The target was a RidA family protein from Bacteroidota.

Target sequence: MDANGQPSSADMRTQLLLTINNLEELIKSAGYDCKGIVRLNVYTTSVQDFFSTCMEVYQDFLHKHGIKQATPLLEVKGLFATLTVELEATVVR

Starting nanobody, numbered sequentially along the chain: EVQLVESGGGLVQAGGSLRLSCVASGITDIIDLWAWYRQPPGNERDWVATILGESPYYADSVKGRFTVSRDNAKNTLYLQMNSLEPEDTATYYCWDWDNQIWGQGTLVTVSS

A model of the two together, with the target as the first chain:
Amino acid sequence: MDANGQPSSADMRTQLLLTINNLEELIKSAGYDCKGIVRLNVYTTSVQDFFSTCMEVYQDFLHKHGIKQATPLLEVKGLFATLTVELEATVVR
Amino acid sequence: EVQLVESGGGLVQAGGSLRLSCVASGITDIIDLWAWYRQPPGNERDWVATILGESPYYADSVKGRFTVSRDNAKNTLYLQMNSLEPEDTATYYCWDWDNQIWGQGTLVTVSS
């Protein structure tokens, strides 16, 4: 999702950067901290593209917040509209 | 404690072949997703190949030349590298997604 809540038509690396930013803001606005993430699912329309273009961005996000929990990676046929990657977090205090 | 140890690197002439191994120790479950990355001299680390369960994935630059495989009985990940080119020169690292752990690396040098 871009800053206006519209699906992004950008490449997967750019979509991941936007998704991370939105997730960080959502967690903060709900009164939580990303270091409290205990499960982080990654959904992608292409594991090939994810490994090729997204791993550095994803690893930086995990490192930034000290996230050490298992992070399932799931390949799906499609996501909402033009999205190619999506994150789902479970956060505790 | 989970540890990954790569081996099989060395000096090889262009057009040659090498097989790398990554042995995992200290694990309690089979590693489901693990991968090879490489770091060319003076450059950032690049993705090479991943095996997720039984499904292999490859960077475009190595497709058709490299084969990733696994032997779960030995807790070992392999990378068979054929038709090596000087551009394949790098330190090759094993990566365990499940435990978020890197190996120490093994150097591959491909001479012309």

All structures and binding effects described here are model predictions, and experiments might show otherwise.

The variant T50F+W97H ranked about the same as the starting design, which remained the reference. In the binder's CDR2, phenylalanine at position 50 kept the threonine's contact with target F51 and also reached target M55. In CDR3, W97 had lain against target F50, M55, Y58 and L73 and hydrogen-bonded to the T71 backbone, whereas the smaller histidine touched and hydrogen-bonded to only target Y58 and T71. Added packing at one position may have offset lost packing at the other.

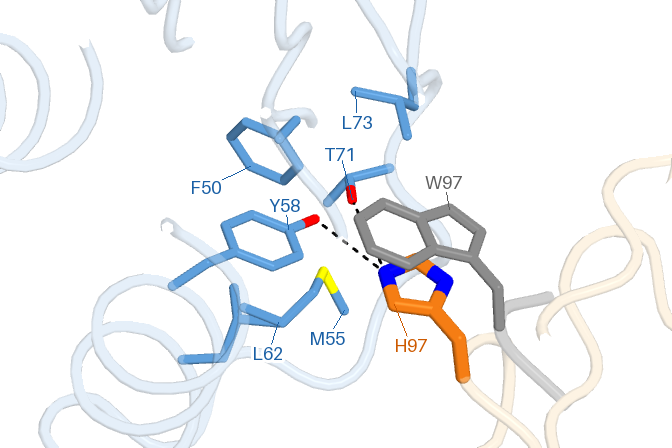
W97H is shown with the old side chain in gray, the new one in orange, and target F50, M55, Y58, L62, T71 and L73 in blue. The close-ups each come from a single predicted structure, whose polar contacts are dashed; only those that persist from model to model count as bonds in the text.

T50N+Q100E was predicted to bind far more weakly. In the reference, binder T50 rested on target F51, and Q100 in CDR3 grazed target L62 and T71. The variant could not be placed reliably, so its contacts are unknown. A more polar amide may be a poor neighbor for the F51 ring, although its effect could not be separated from that of the new negative charge.

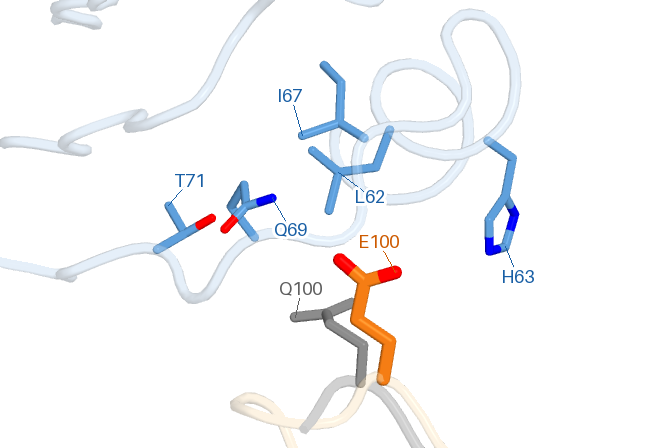
Q100E is shown with target L62, H63, I67, Q69 and T71.

The calculation disfavored Y57D+Y58S. Of these two CDR2 tyrosines, Y57 had covered target V47, while Y58 used its backbone to hydrogen-bond to target Q48. No dependable pose emerged for the variant. Serine could in principle make the same backbone bond, so replacing a ring with a carboxylate beside a valine is the more obvious suspect.

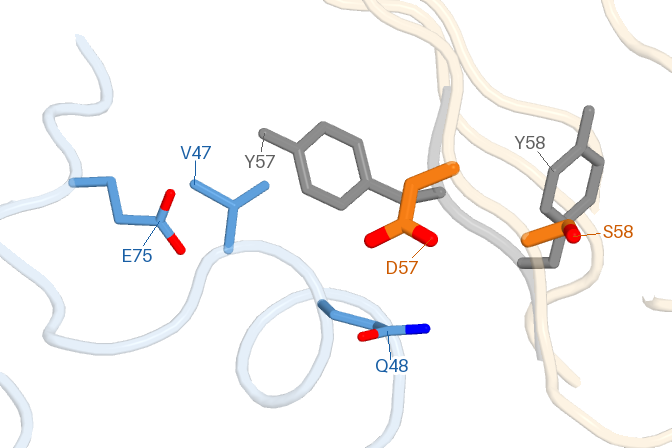
Y57D+Y58S is shown with target V47, Q48 and E75.

Y57R+A59R also ranked worse than the reference. It removed the binder's aromatic contact with target V47 and put a long, charged side chain at CDR2 position 59, where alanine had only brushed target Q48. The binding geometry was again uncertain. Both charges had now fared poorly at binder position 57, which suggested a preference for nonpolar surface, though each came with a second change.

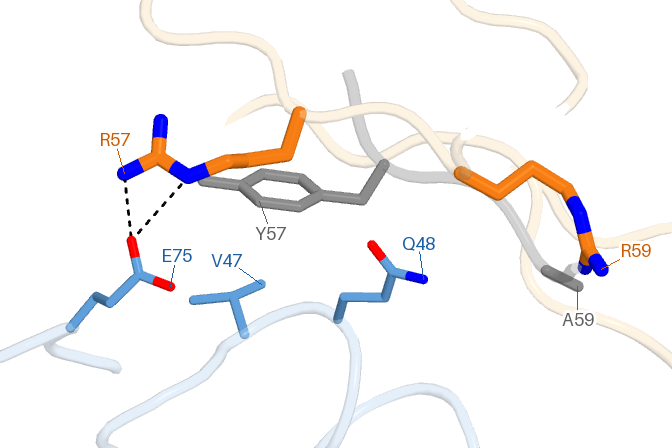
Y57R+A59R appears alongside target V47, Q48 and E75.

With D32E+L52Y, the modelled interaction got stronger, and this variant became the reference. Binder position 32, in CDR1, made no consistent target contact as either acid. L52 in CDR2 had made none either, but tyrosine lay against target L73 and hydrogen-bonded to its backbone. Binder Y57 also gained contact with target F51. Tyrosine's longer reach and its ability to bond to a target strand offer the likeliest explanation, although the two changes were not separated.

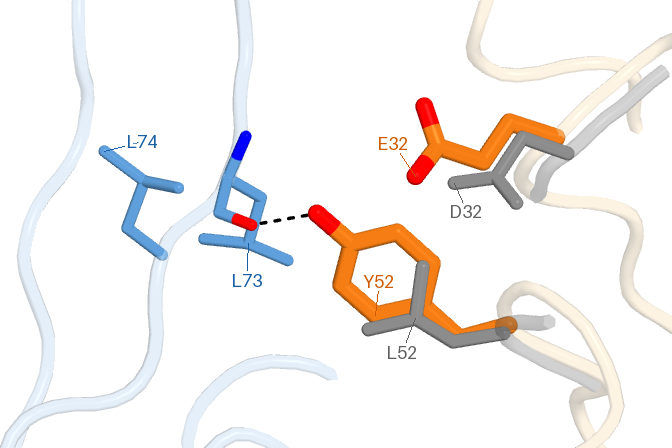
D32E+L52Y is shown with target L73 and L74.

Y57F+A59P was expected to be a weaker binder than this new reference. Phenylalanine preserved the tyrosine's packing against target V47 and F51, and proline, like alanine, hardly reached target Q48. Elsewhere, binder Y37 gained a hydrogen bond to the target F51 backbone, while binder W97 stopped packing against target T71. These small, opposing shifts did not clearly explain the result.

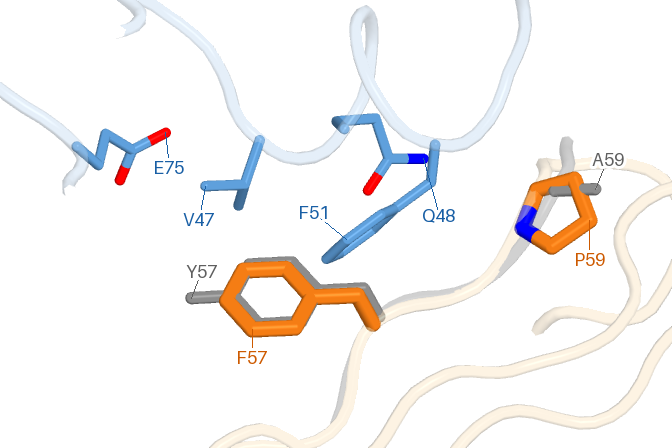
Y57F+A59P is drawn with target V47, Q48, F51 and E75.

Y58F+D98E left the modelled interaction essentially unchanged and was not carried forward. Binder residue 58 bonded to target Q48 through its main chain, so the bond survived removal of the hydroxyl. In CDR3, residue 98 stayed at the margin of target A70 as either aspartate or glutamate. Both changes were conservative and involved side chains that did little at the interface.

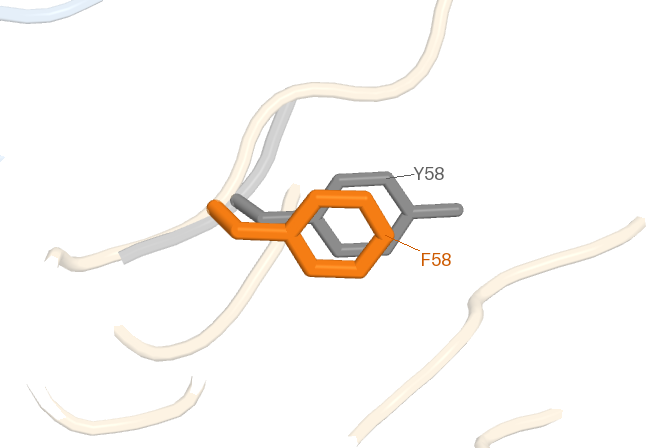
Y58F is shown on the binder, with no target residue near enough to be drawn.

L33K+Y57R was strongly disfavored by the calculation. Binder L33, in CDR1, had packed against target F51 and L73, and binder Y57 against target V47 and F51. The variant gave no trustworthy pose. Both changes brought positive charge to the same hydrophobic patch, where the cost of stripping water from charged groups would plausibly go unrepaid.

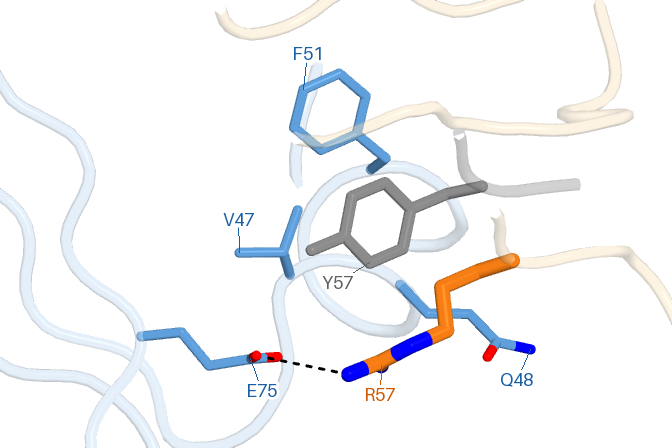
Y57R is shown with target V47, Q48, F51 and E75.

L33F+Y57R likewise ranked far worse. This time binder position 33 stayed hydrophobic, yet the complex still could not be modelled with confidence. A rigid ring may have been too bulky for the space that leucine occupied beside target F51 and L73. However, the variant also carried Y57R, so the loss could not be assigned to phenylalanine alone.

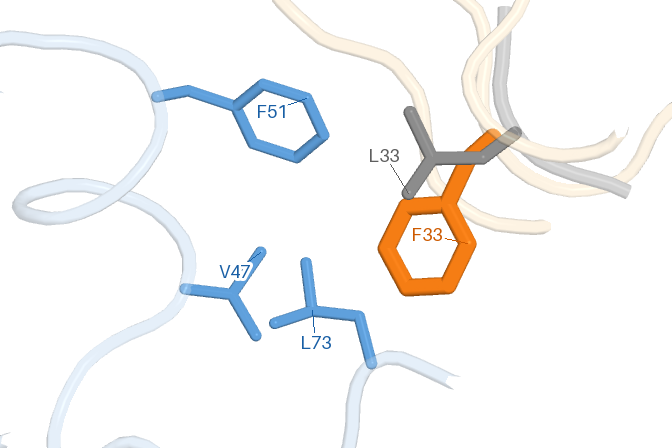
L33F appears with target V47, F51 and L73.

For L33I+T50N, the prediction was weaker binding. Isoleucine retained the leucine's contacts with target F51 and L73, asparagine still touched target F51, and binder Y52 additionally reached target V47. The contacts therefore gave no clear cause. The branching of isoleucine may have fitted less well, or the polar amide may have been unwelcome against the aromatic ring, consistent with the earlier variant containing T50N.

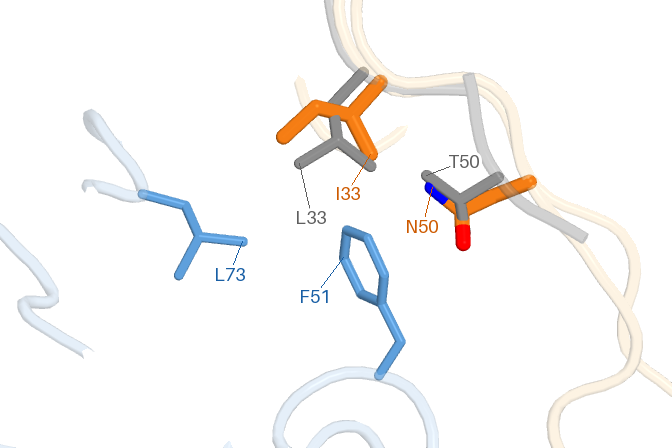
L33I+T50N is shown with target F51 and L73.

The modelled interaction became much weaker with T50H+D98L. Histidine put a larger, polar ring where binder T50 had met target F51, and leucine removed a CDR3 charge that had only skimmed target A70. Without a reliable pose the cause remained open, but the result agreed with the idea that added polarity suits the F51 surface poorly.

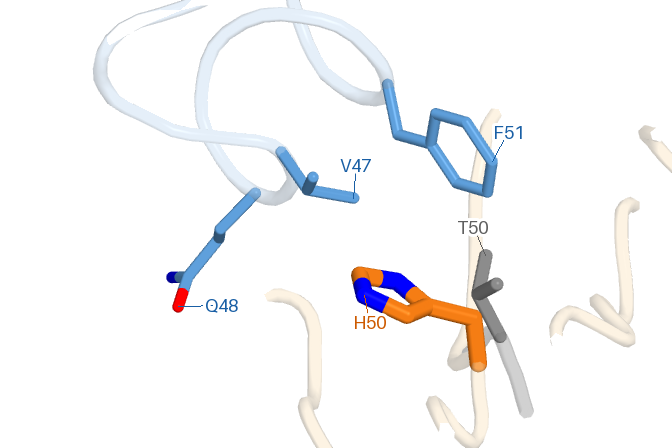
T50H is drawn with target V47, Q48 and F51.

Y52F+Y58F ranked level with the reference, which was retained. Lacking a hydroxyl, binder F52 lost the hydrogen bond to the target L73 backbone, but it still lay against L73 and also met target V47 and F51. Binder F58 again kept the main-chain bond to target Q48. Broader nonpolar contact may have compensated for the missing bond at position 52.

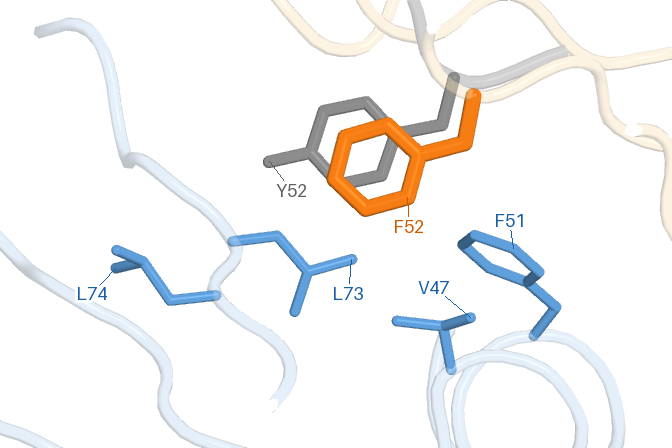
Y52F is shown with target V47, F51, L73 and L74.

Y52L+Q100N was neither favored nor disfavored by the calculation and was not kept. Returning binder position 52 to leucine gave up the packing and hydrogen bond at target L73, leaving a glancing contact with target F51. Binder residue 100 moved from target L62 to Q59. Binder W97 lost its contact with target F50 and its bond to T71, but its backbone bonded to target Q59, and binder L33 and W95 reached target M55 and E56, respectively. This redistribution may have masked the loss of the tyrosine.

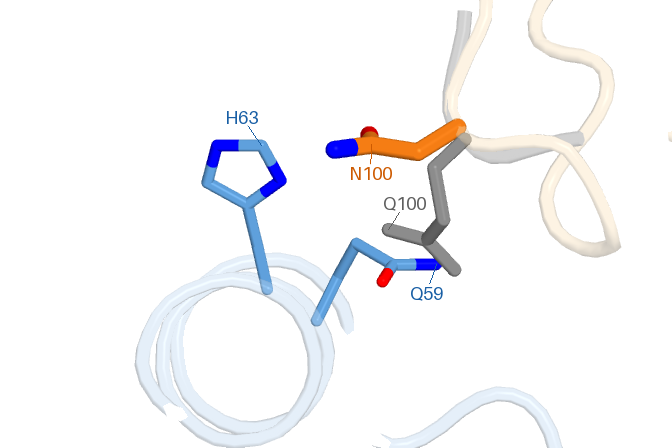
Q100N is shown with target Q59 and H63, with the old binder laid onto the new pose.

L33A+Y57M was predicted to bind more tightly and became the reference, with D32E+L52Y retained. Alanine kept the leucine's contact with target F51 but not L73, and methionine lay on target V47 and Q48 where tyrosine had covered V47 and F51. Binder A35 and Y37 now packed against target F51, and Y37 hydrogen-bonded to its backbone. In exchange, binder Y52 stopped packing against target L73, and binder Y58 lost its bond to target Q48. A smaller residue at 33 and a flexible one at 57 may together have let F51 settle closer against the nanobody.

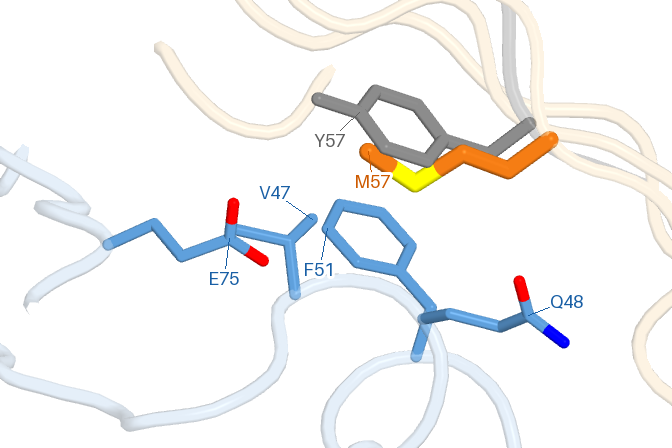
Y57M appears with target V47, Q48, F51 and E75.

M57Y+Q100R ranked far worse than that reference. The restored tyrosine traded methionine's contact with target Q48 for F51 and L73, keeping V47 and bonding to the L73 backbone. Arginine formed a salt bridge with target D60 in place of the glutamine's contact with L62. However, the pose shifted: binder A35 lost its packing against target F51, and binder Y37 against both F51 and M55. The new polar interactions apparently did not make up for this central packing.

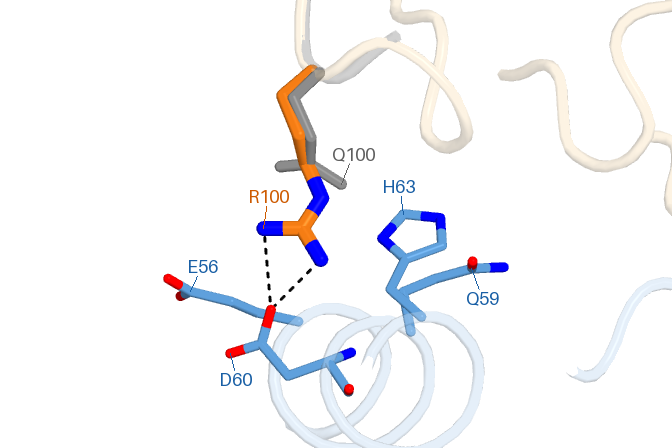
Q100R is shown with target E56, Q59, D60 and H63, with the old binder superposed on the new pose.

T50L+S55R was favored by the calculation and was carried forward as the reference. Leucine extended the threonine's contact with target F51 to include V47, matching a hydrophobic side chain to a hydrophobic surface. Also in CDR2, S55 had lacked a stable partner, whereas arginine formed a salt bridge with target E75. Binder Y52 regained its packing against target L73, and it also met E75 and bonded to that residue's backbone. Either change, or both, could account for the gain.

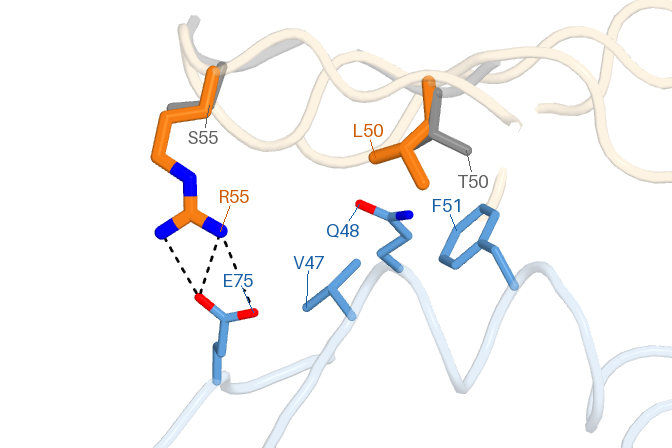
T50L+S55R is drawn with target V47, Q48, F51 and E75.

L50K+Q100T was expected to be a much weaker binder. Lysine introduced a charge where binder L50 had covered target V47 and F51, and threonine shortened the side chain that had reached target L62. No convincing bound arrangement was found. Burying lysine against the hydrophobic patch was probably costly, although the change at position 100 may have contributed.

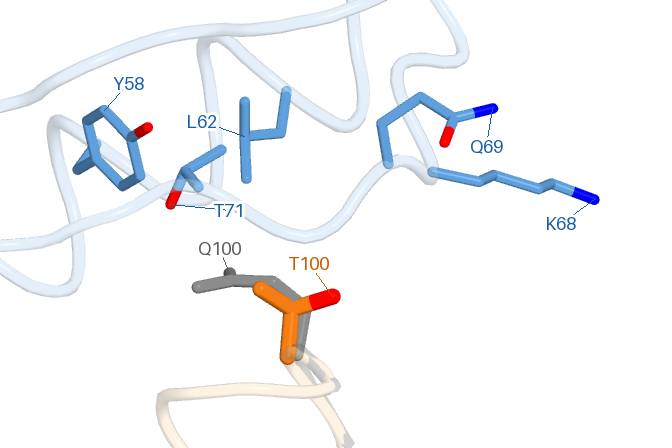
Q100T is shown with target Y58, L62, K68, Q69 and T71, with the variant laid onto the earlier design's pose.

With Y52V+W97Y, the modelled interaction got far weaker. Binder Y52 had spanned target V47, L73 and E75 and bonded to the backbones of the latter two, while valine scarcely reached V47. Tyrosine at binder position 97 still hydrogen-bonded to target T71 and touched F51, M55, Y58 and L73, but it lacked the tryptophan's contacts with target V42 and F50. Binder A33 and L50 also lost contact with target F51 and V47, respectively. Shrinking both aromatic residues probably left the interface underfilled.

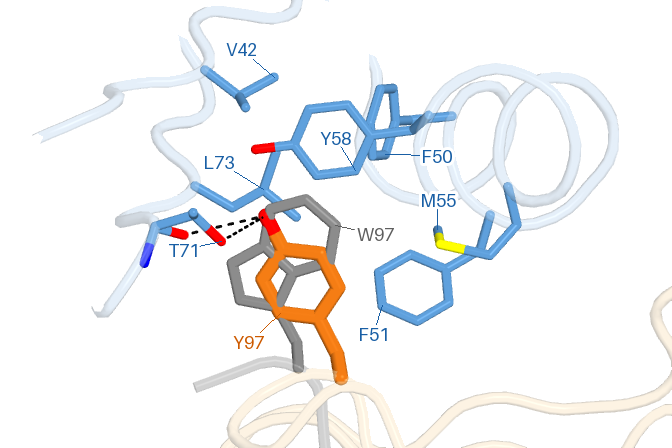
W97Y appears with target V42, F50, F51, M55, Y58, T71 and L73.

L50Y+Y52L was predicted to bind much more weakly. Tyrosine at binder position 50 kept the leucine's contacts with target V47 and F51 and took over the packing and backbone bond at target L73. Leucine at 52 lay against target P72 and L74 instead, with no bond to E75. Binder A33 and A35 lost contact with target F51, and binder Y37 lost its bond to that backbone. Relocating the tyrosine thus seemed to disturb the close fit around F51.

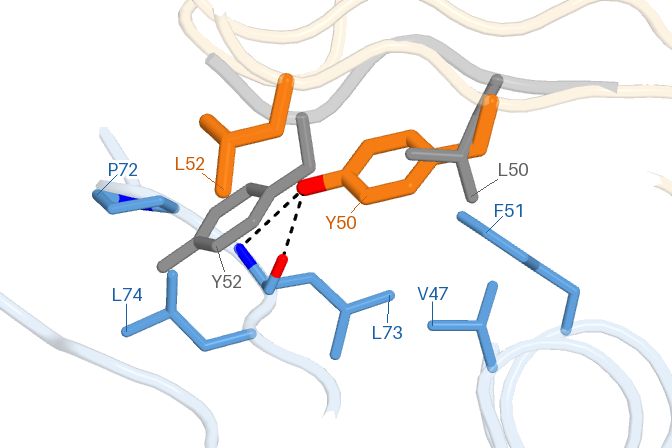
L50Y+Y52L is shown with target V47, F51, P72, L73 and L74, with the old binder laid onto the new pose.

The best design overall was D32E+L33A+T50L+L52Y+S55R+Y57M. It ranked far better than the starting nanobody, and its interface was predicted with confidence.

Final sequence: EVQLVESGGGLVQAGGSLRLSCVASGITDIIEAWAWYRQPPGNERDWVALIYGERPMYADSVKGRFTVSRDNAKNTLYLQMNSLEPEDTATYYCWDWDNQIWGQGTLVTVSS

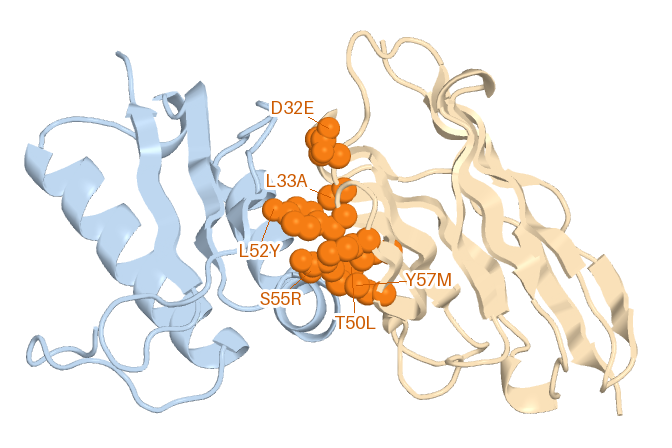
The whole final complex is shown with the target in pale blue, the binder in pale orange, and side chains that differ from the start as orange spheres.

Taken together, the predictions favored a close, largely nonpolar fit around target F51 and its neighbors V47 and M55. The binder supplied this with small residues at 33 and 35, leucine at 50, and the aromatic Y37, W47 and W95, flanked by a flexible, uncharged methionine at 57 against target Q48. Binder W97 covered the hydrophobic area formed by target V42, F50, F51, M55, Y58 and L73 while bonding to the T71 backbone. Along the target strand from L73 to E75, the favored arrangement was a tyrosine at binder position 52 for packing and backbone hydrogen bonds, with an arginine at 55 to pair with E75. Binder Q100 and W102 added contacts with target L62 and Q59, and binder positions 58 and 98 tolerated conservative changes.

The calculation disfavored variants with charge at binder positions 33, 50 or 57, asparagine or histidine at 50, or smaller residues at both 52 and 97. It also disfavored variants that formed new polar contacts while loosening the packing around target F51. Because the changes always came in pairs, these preferences at individual positions remain inferences.